Interviewer: The target is a MoaD/ThiS family protein from an Anaerolineales bacterium, with this sequence: MKIKLFGNLRQKAGQAEWVASGNTLQEALDNLCAANESLRSAIFDNGALRPHIRVMVNGRDAELDQGLETSVAAGDQIAIFPPIAGG

The starting nanobody, numbered sequentially along its chain, is: QVQLAETGGGLVQPGGARTLSCAASESISSMAALGWYRQAPGKPRELVAEIYIFGGKSYGDSLKGRFTISRDNAANTVNLQMNNLAPEDTALYYCNADEVTPKGDYEYWGQGTQVTVSS

A model of the two together, with the target as the first chain:
């Protein structure tokens, strides 16, 4: 699947679009971070998403599904947004 | 296809302010990201500001504090307030939108509006 990064995540990774693999959102993000370790601390804190990091799967908020356990497949579109202030 | 149209460019004196506006031909409420980029002659295009569907904002490193992005979903517009303008802010400013769907990611770009800061 494709993962698109926004804001400082894009700058930290050096490119906006990445190809990742996995059967859950957690696995896909782990695969992304293995390819770019500088992203791991920007996205995760102690194995969980950092506060206010938001993720969309196919245009829908993953928190409205199963969060990190949300099922993903090879054609899916994932977007990761940097933390929002005050949120 | 979404069309983006920028307005508000022109000649500005140093220290001046200006608001750029970007009108979208379709609803912007579902866009994952909306933003402004700029390109000065001989330089790569750079991020000015972005606003996200979840409410977050990002600014280019050298622009923080002087520029403010906002969006008006009812008017289908994205606005950039620029303050304390300097000659280094002279550039062609582009509106940009990113749409994430089950069928793919789509990027839309406007034609650009020129901002020229002169003494």
């Amino acid at each position: 699947m494709k993962i698109k990064l926004f804001g400082n995540l894009r700058q930290k990774a050096g490119q906006a679009e990445w190809v990742a693999s996995g059967n859950t959102l957690q696995e896909a993000l782990d695969n992304l971070c293995a390819a770019n370790e500088s992203l791991r601390s920007a996205i995760f804190d102690n194995g969980a998403l950092r506060p206010h990091i938001r993720v969309m799967v196919n245009g829908r908020d993953a928190e409205l599904d199963q969060g990190l356990e949300t099922s993903v497949a090879a054609g899916d579109q994932i977007a990761i947004f940097p933390p929002i202030a005050g949120g | 296809q979404v069309q983006l149209a920028e307005t508000g460019g022109g000649l500005v004196q140093p220290g001046g302010a200006r608001t750029l506006s970007c009108a979208a031909s379709e609803s912007i409420s579902s866009m994952a990201a909306l933003g402004w980029y700029r390109q000065a002659p001989g330089k790569p295009r750079e991020l000015v500001a972005e606003i996200y569907i979840f409410g977050g904002k990002s600014y280019g490193d050298s622009l923080k504090g002087r520029f403010t992005i906002s969006r008006d979903n009812a008017a289908n517009t994205v606005n950039l307030q620029m303050n304390n303008l300097a000659p280094e802010d002279t550039a062609l400013y582009y509106c940009n939108a990113d749409e994430v769907t089950p069928k793919g990611d789509y990027e839309y770009w406007g034609q650009g509006t020129q901002v020229t800061v002169s003494s």

Designer: All the structures and changes in binding here are computed, not measured.

Interviewer: In the binder's CDR2, Phe54 rests against target Arg54, Met56, Asp61 and Phe81. What does Phe54Lys do?

Designer: It is computed to be highly unfavorable, and no reliable complex emerges. Lysine probably fails by removing a ring from a partly hydrophobic patch and bringing positive charge near the target's Arg54.

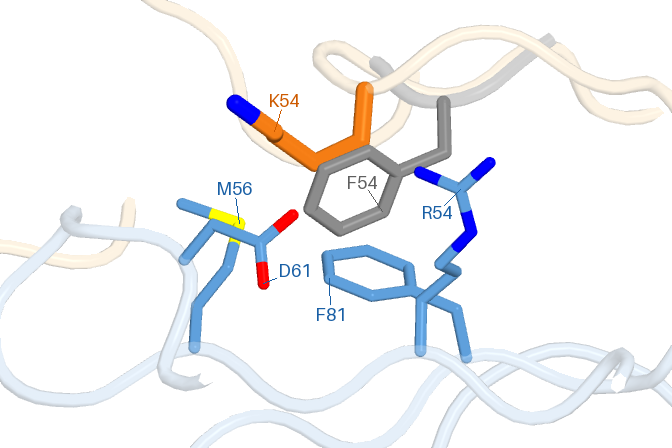
Phe54Lys beside target Arg54, Met56, Asp61 and Phe81, with the old side chain gray, the new one orange and target residues blue. Dashes in these pictures mark polar contacts in a single prediction; the text goes by what most predictions agree on, which may be fewer bonds.

Interviewer: What about Val100Ile/Gly104Thr in CDR3? Valine packs against target Gln77, which glycine only grazes.

Designer: This variant ranks better and becomes the incumbent. Both new residues touch the target lightly, but binder Asp105 gains salt bridges to target Lys2 and Lys4. A subtle repositioning of the loop may be responsible, though neither substitution can be credited alone.

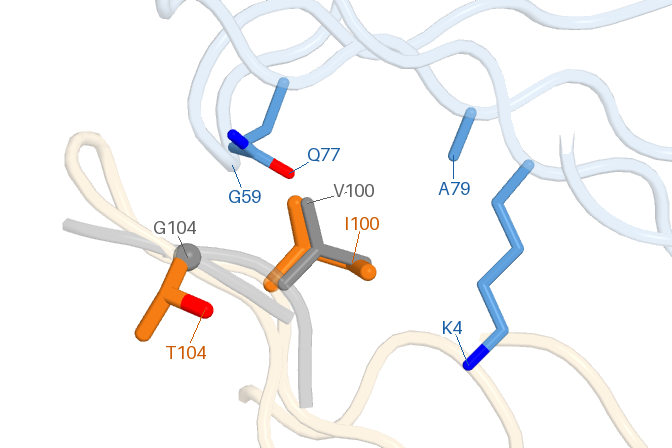
Val100Ile/Gly104Thr with target Lys4, Gly59, Gln77 and Ala79.

Interviewer: Besides pairing with those lysines, Asp105 lies near the target's negatively charged Glu17. How does Asp105Ile fare?

Designer: The predicted effect is positive, so it is carried forward. Isoleucine packs against target Lys4 and Gln77, and binder Ile100 settles against target Asn58 and Ala79. Packing apparently outweighs the salt bridges, which may be worth little when exposed to water. Relief of repulsion could contribute, although binder Glu107 now approaches Glu17.

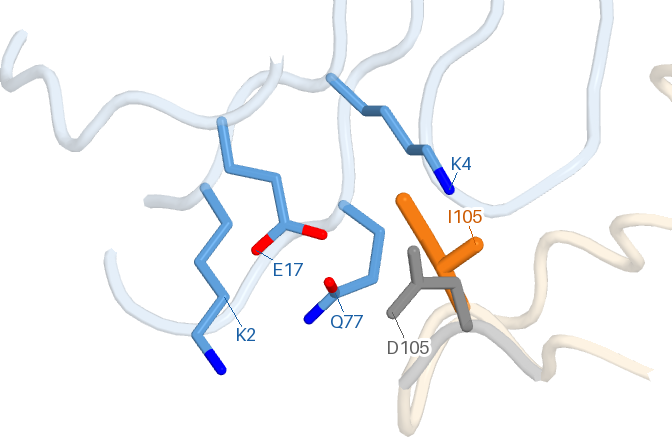
Asp105Ile with target Lys2, Lys4, Glu17 and Gln77.

Interviewer: Consider Tyr52Val/Phe54Trp/Pro102Leu. In CDR2, Tyr52 contacts target Phe6, Phe81 and Pro82 and hydrogen-bonds to the Gly7 backbone. Phe54 occupies its patch, and CDR3's Pro102 meets target Asn58.

Designer: It ranks worse than the incumbent. Valine keeps only Phe81, tryptophan loses Asp61, and leucine makes glancing contacts. Binder Lys103 gains a salt bridge to target Asp76, but Ile100's packing loosens. Losing tyrosine's reach is a plausible cause, among several.

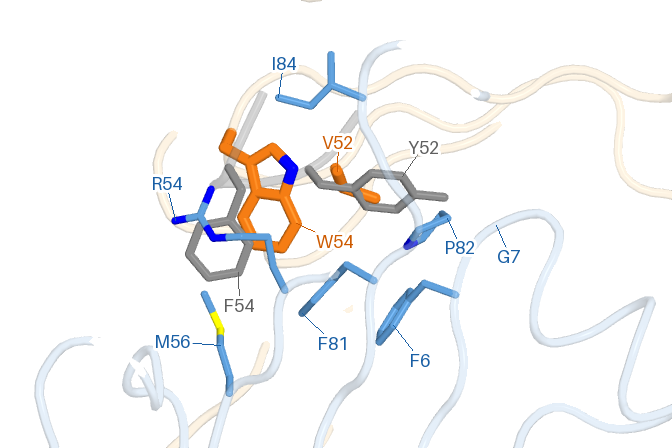
Phe54Trp/Tyr52Val with target Phe6, Gly7, Arg54, Met56 and Phe81.

Interviewer: And Phe54Trp alone, enlarging the ring that lies against target Arg54, Met56, Asp61 and Phe81?

Designer: That is computed to be unfavorable. Tryptophan keeps Arg54 and Phe81 but leaves the others. Binder Ala32 also loses target Phe81, and Tyr52 loses target Phe6 and its backbone hydrogen bond. Despite new contacts elsewhere, the larger ring seems to unsettle its neighbors.

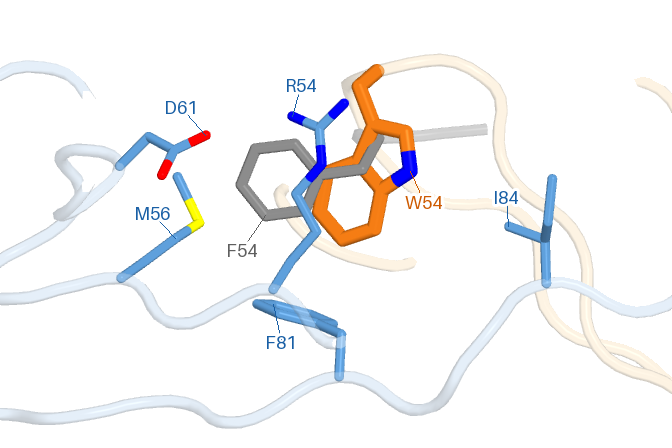
Phe54Trp with target Arg54, Met56, Asp61 and Phe81.

Interviewer: Suppose the same ring changes in Phe54Trp/Ser58Asn. CDR2's Ser58 only brushes target Gly7, Asn8 and Pro82.

Designer: The predicted effect is strongly negative. Asparagine hydrogen-bonds to the target backbone at Asn8 and Pro83, but tryptophan again covers less of the patch, and binder Glu50 loses its salt bridge to target Arg10. New hydrogen bonds need not bring a net gain, perhaps because their partners must first shed water.

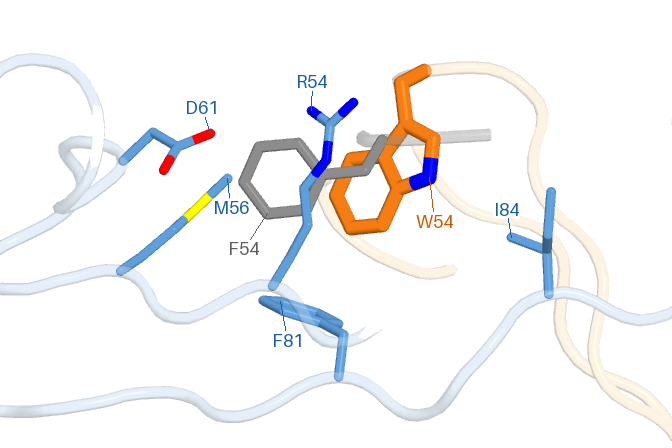
Phe54Trp, from Phe54Trp/Ser58Asn, with target Arg54, Met56, Asp61 and Phe81.

Interviewer: Along with that salt bridge, the incumbent's Glu50 in CDR2 has a hydrogen bond to the target's Gly7 backbone. What happens when it changes with the ring and the serine, in Glu50Leu/Phe54Tyr/Ser58Arg?

Designer: The variant ranks far worse, with no dependable binding arrangement. Leucine can make neither of glutamate's interactions, and arginine adds positive charge on the side facing target Arg10. Either could matter.

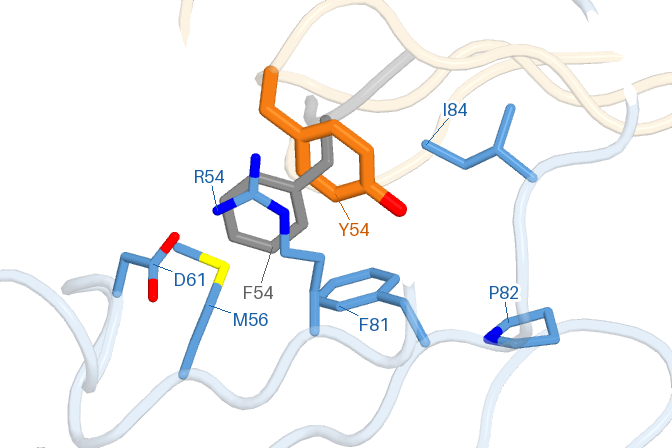
Phe54Tyr, from Glu50Leu/Phe54Tyr/Ser58Arg, with target Arg54, Met56, Asp61 and Phe81.

Interviewer: How about Phe54Tyr/Ser58Asp, adding a hydroxyl to the ring on target Phe81 and an acid where serine skims target Asn8?

Designer: The pair is computed to be unfavorable. Aspartate hydrogen-bonds to Asn8, including its backbone, and binder Tyr37 and Leu47 gain packing nearby. However, tyrosine loses target Met56 and Asp61, Glu50's salt bridge goes, and Ile100 loses contacts. Those losses appear to outweigh the gains.

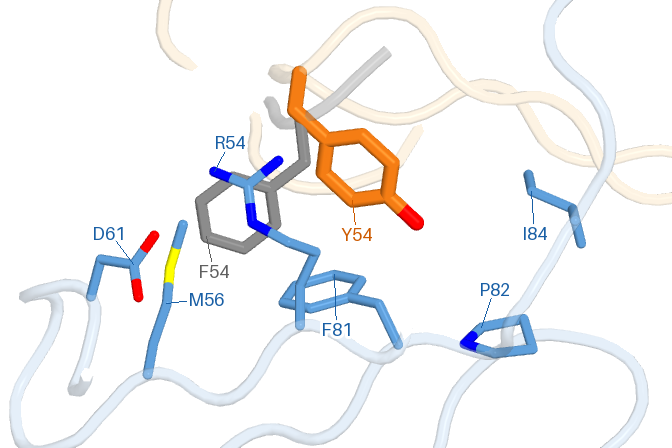
Phe54Tyr, from Phe54Tyr/Ser58Asp, with target Arg54, Met56, Asp61 and Phe81.

Interviewer: Take Tyr52Val/Gly56Phe/Thr104Gln. Tyr52 spans target Phe6, Phe81 and Pro82, while CDR2's Gly56 grazes target Ile84 and Thr104 grazes target Gln77.

Designer: It ranks much worse, and the complex cannot be modelled with confidence. Valine again removes the tyrosine ring, and phenylalanine may crowd a turn that needs glycine's flexibility.

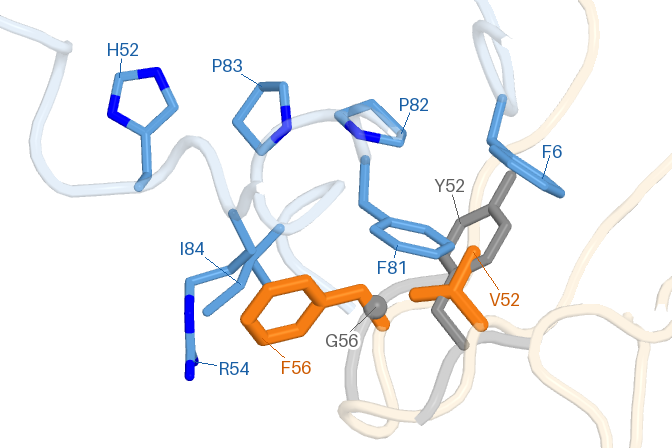
Tyr52Val/Gly56Phe with target Phe6, His52, Phe81, Pro82 and Ile84.

Interviewer: CDR1's Ala33 sits against target Phe6, and Glu50 holds target Gly7 and Arg10. What is the prediction for Ala33Trp/Glu50Ser?

Designer: A large negative effect, with no convincing placement of the binder. Tryptophan may not fit where a methyl group already reaches Phe6, and serine is probably too short to replace glutamate.

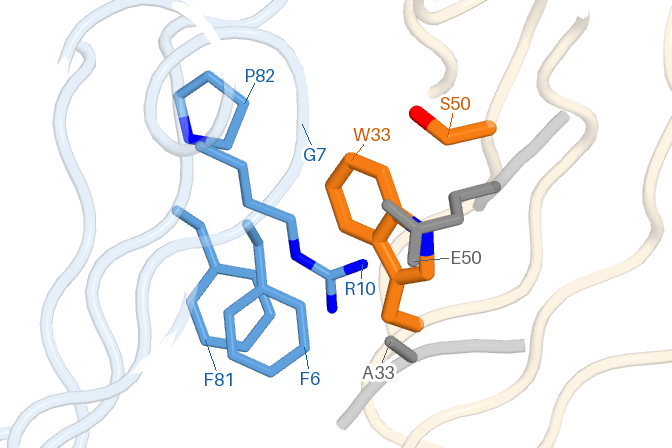
Ala33Trp/Glu50Ser with target Phe6, Gly7 and Arg10.

Interviewer: Lys57 in CDR2 has no lasting contact with the target. Does Lys57Ala matter?

Designer: The predicted effect is neutral, and the incumbent stays. Alanine makes no stable contact either, so this side chain seems to contribute little.

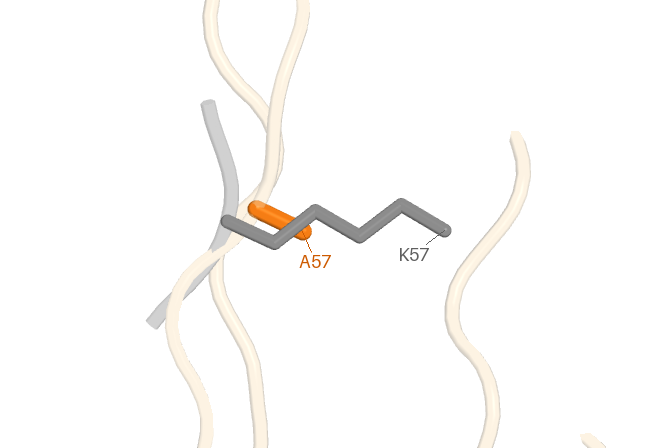
Lys57Ala, with no target residue close enough to be drawn.

Interviewer: And Lys103Gly/Thr104Gly, removing CDR3 side chains that just reach target Gln77?

Designer: It ranks about level with the incumbent and is not kept. The glycines still brush Gln77, suggesting these side chains are dispensable. That also hints that Val100Ile mattered more than Gly104Thr earlier.

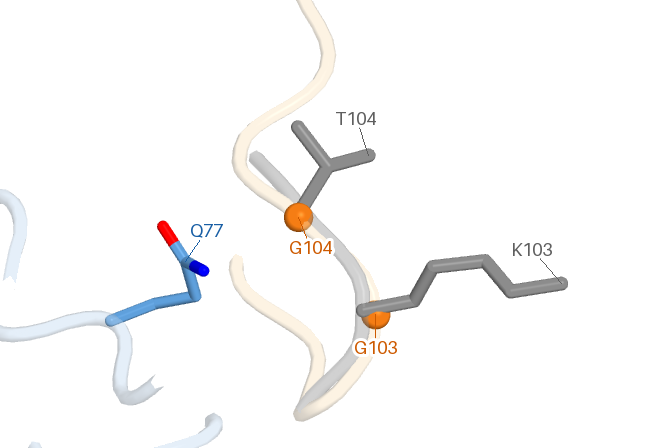
Lys103Gly/Thr104Gly with target Gln77.

Interviewer: What does Glu50Leu do by itself, given glutamate's links to the target's Gly7 backbone and Arg10?

Designer: It is computed to be very unfavorable. Leucine finds no stable partner, and a new contact between binder Lys57 and target Gly87 does not compensate. This isolates the importance of Glu50, whose carboxylate probably satisfies polar groups that leucine leaves stranded.

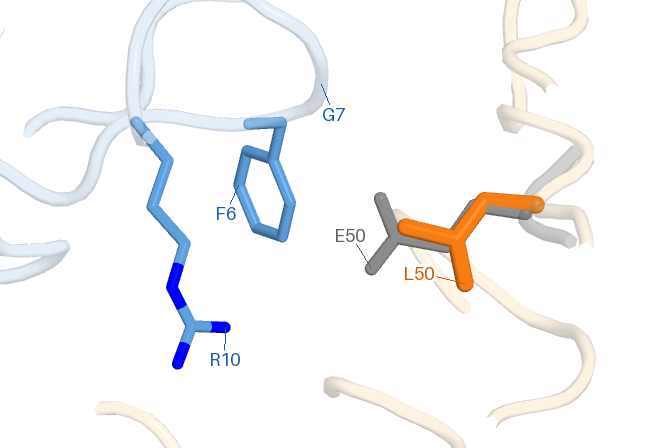
Glu50Leu with target Phe6, Gly7 and Arg10.

Interviewer: Ala32 in CDR1 touches target Phe81. What if it changes along with that glutamate and the serine near target Asn8, in Ala32Tyr/Glu50Leu/Ser58Asn?

Designer: The variant ranks far worse and yields no trustworthy complex. Glu50Leu alone could account for the poor ranking, so this says little about whether tyrosine fits at position 32.

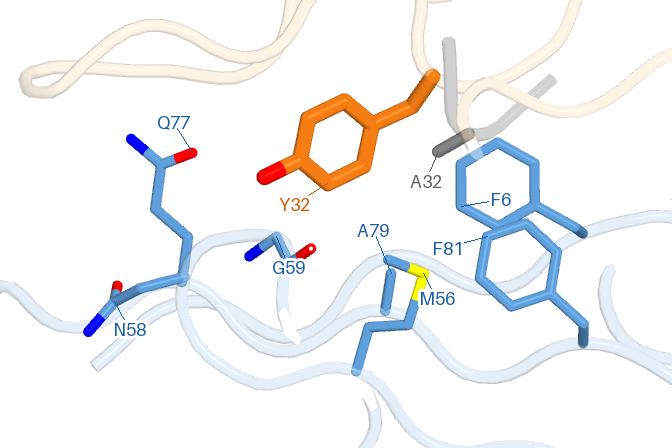
Ala32Tyr, from Ala32Tyr/Glu50Leu/Ser58Asn, with target Phe6, Met56, Ala79 and Phe81.

Interviewer: How does Phe54Trp/Ser58Asp/Pro102Ser compare? The old residues meet the target's Met56 and Phe81 patch, the edge of its Asn8, and its Asn58, respectively.

Designer: The predicted effect is positive, making this the incumbent. Tryptophan lies against target Arg54 and Phe81, while serine only skims Asn58. Aspartate hydrogen-bonds to target Asn8 and packs against Pro82. Framework Tyr37 gains packing on target Arg10, and Leu47 on Gly7 and Asn8, although Glu50's salt bridge and some contacts of binder Ala32 and Tyr52 go.

The network around Asn8 may help, but similar contacts arose with Phe54Tyr/Ser58Asp, which ranks worse, as does Phe54Trp alone. The contacts do not fully explain why this combination is favored.

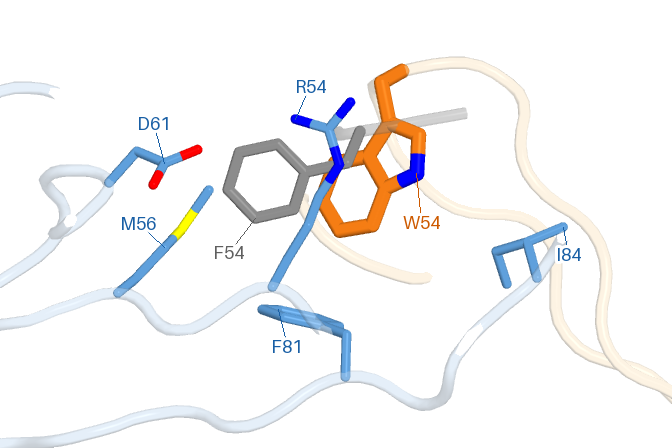
Phe54Trp, from Phe54Trp/Ser58Asp/Pro102Ser, with target Arg54, Met56, Asp61 and Phe81.

Interviewer: Now Tyr52 contacts target Gly7, Phe81 and Pro82, Gly56 grazes target Ile84, and Asp58 holds target Asn8. What comes of Tyr52Leu/Gly56Leu/Asp58Leu?

Designer: It is computed to be strongly unfavorable, leaving the binder's placement uncertain. Leucine side chains cannot supply the hydrogen bonds of tyrosine or aspartate, so this surface likely needs more than hydrophobic bulk.

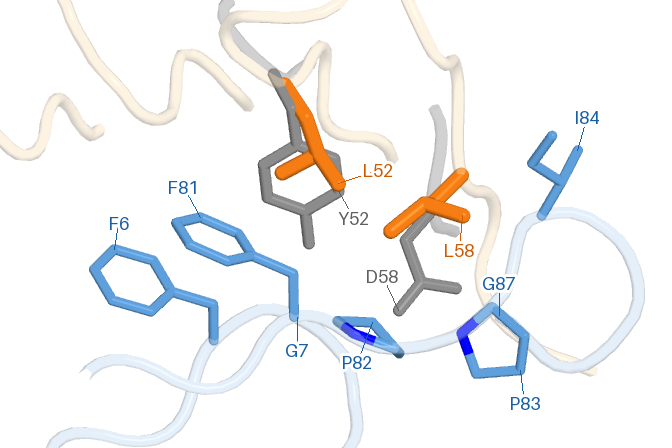
Asp58Leu/Tyr52Leu, from Tyr52Leu/Gly56Leu/Asp58Leu, with target Phe6, Gly7, Phe81 and Pro82.

Interviewer: And Gly56Arg/Glu107Tyr? The glycine lies by target Ile84, while CDR3's Glu107 forms a salt bridge with target Lys4 near Glu17.

Designer: That ranks much worse. Arginine hydrogen-bonds to the target's His52 backbone but approaches its Arg54, and tyrosine trades the salt bridge for a hydrogen bond to Glu17. The binder shifts, regaining Glu50's salt bridge but losing packing by Tyr37 and Leu47. Charge repulsion or the loss of glycine could be responsible.

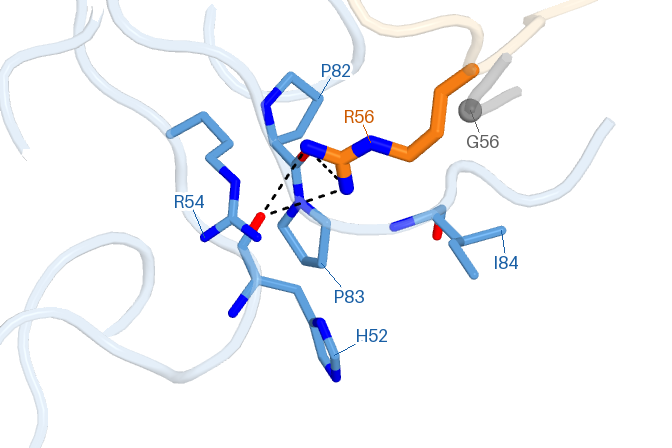
Gly56Arg, from Gly56Arg/Glu107Tyr, with target His52, Arg54 and Ile84.

Interviewer: What about Glu50Pro/Thr101Lys? Glu50 still hydrogen-bonds to the target's Gly7 backbone, and CDR3's Thr101 lightly touches target Asn58 and Gly59.

Designer: The predicted effect is negative. Neither new residue keeps a stable contact, and the binder moves, losing Tyr37 and Leu47 contacts while gaining others. Proline may distort the strand, and the result also fits Glu50's hydrogen bond mattering even without its salt bridge.

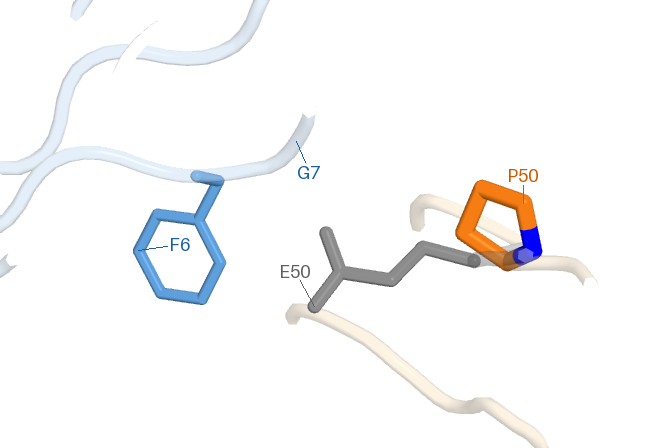
Glu50Pro, from Glu50Pro/Thr101Lys, with target Phe6 and Gly7.

Interviewer: Which design is best overall?

Designer: The one carrying Phe54Trp/Ser58Asp/Val100Ile/Pro102Ser/Gly104Thr/Asp105Ile. It ranks far better than the start, with moderate confidence in the predicted interface. Its sequence is: QVQLAETGGGLVQPGGARTLSCAASESISSMAALGWYRQAPGKPRELVAEIYIWGGKDYGDSLKGRFTISRDNAANTVNLQMNNLAPEDTALYYCNADEITSKTIYEYWGQGTQVTVSS

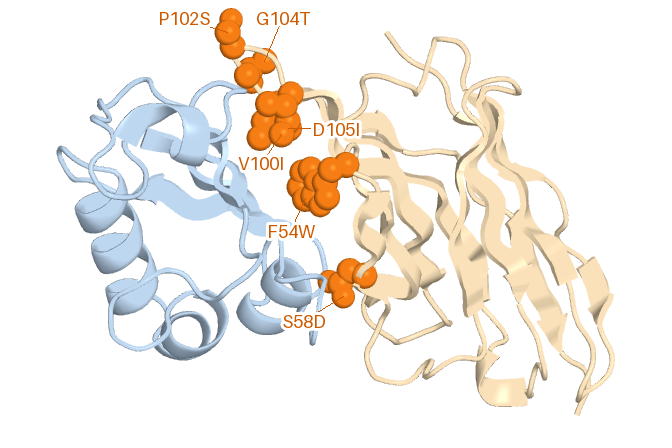
The final complex, with the target pale blue, the binder pale orange and side chains that differ from the start as orange spheres.

Interviewer: So what does this target want from a binder?

Designer: The predictions favor aromatic residues at binder positions 52 and 54, against target Phe81, Pro82 and Arg54. Tyrosine suits 52, adding a hydrogen bond to the Gly7 backbone. Phenylalanine suits 54, where tryptophan comes out ahead only alongside Ser58Asp/Pro102Ser. The target's Gly7 to Arg10 stretch appears to want polar partners, above all binder Glu50, with Asp58 in that combination and support from framework Tyr37 and Leu47.

In CDR3, the predictions favor isoleucine at 105 against target Lys4 and Gln77, and probably at 100, while Asp98 and Glu107 pair with that lysine. Binder side chains 57, 103 and 104 seem to matter little.

They argue against replacing Glu50 or putting lysine at 54. Shrinking Tyr52 and enlarging Ala33 or Gly56 also look risky, though those changes appear only in combinations.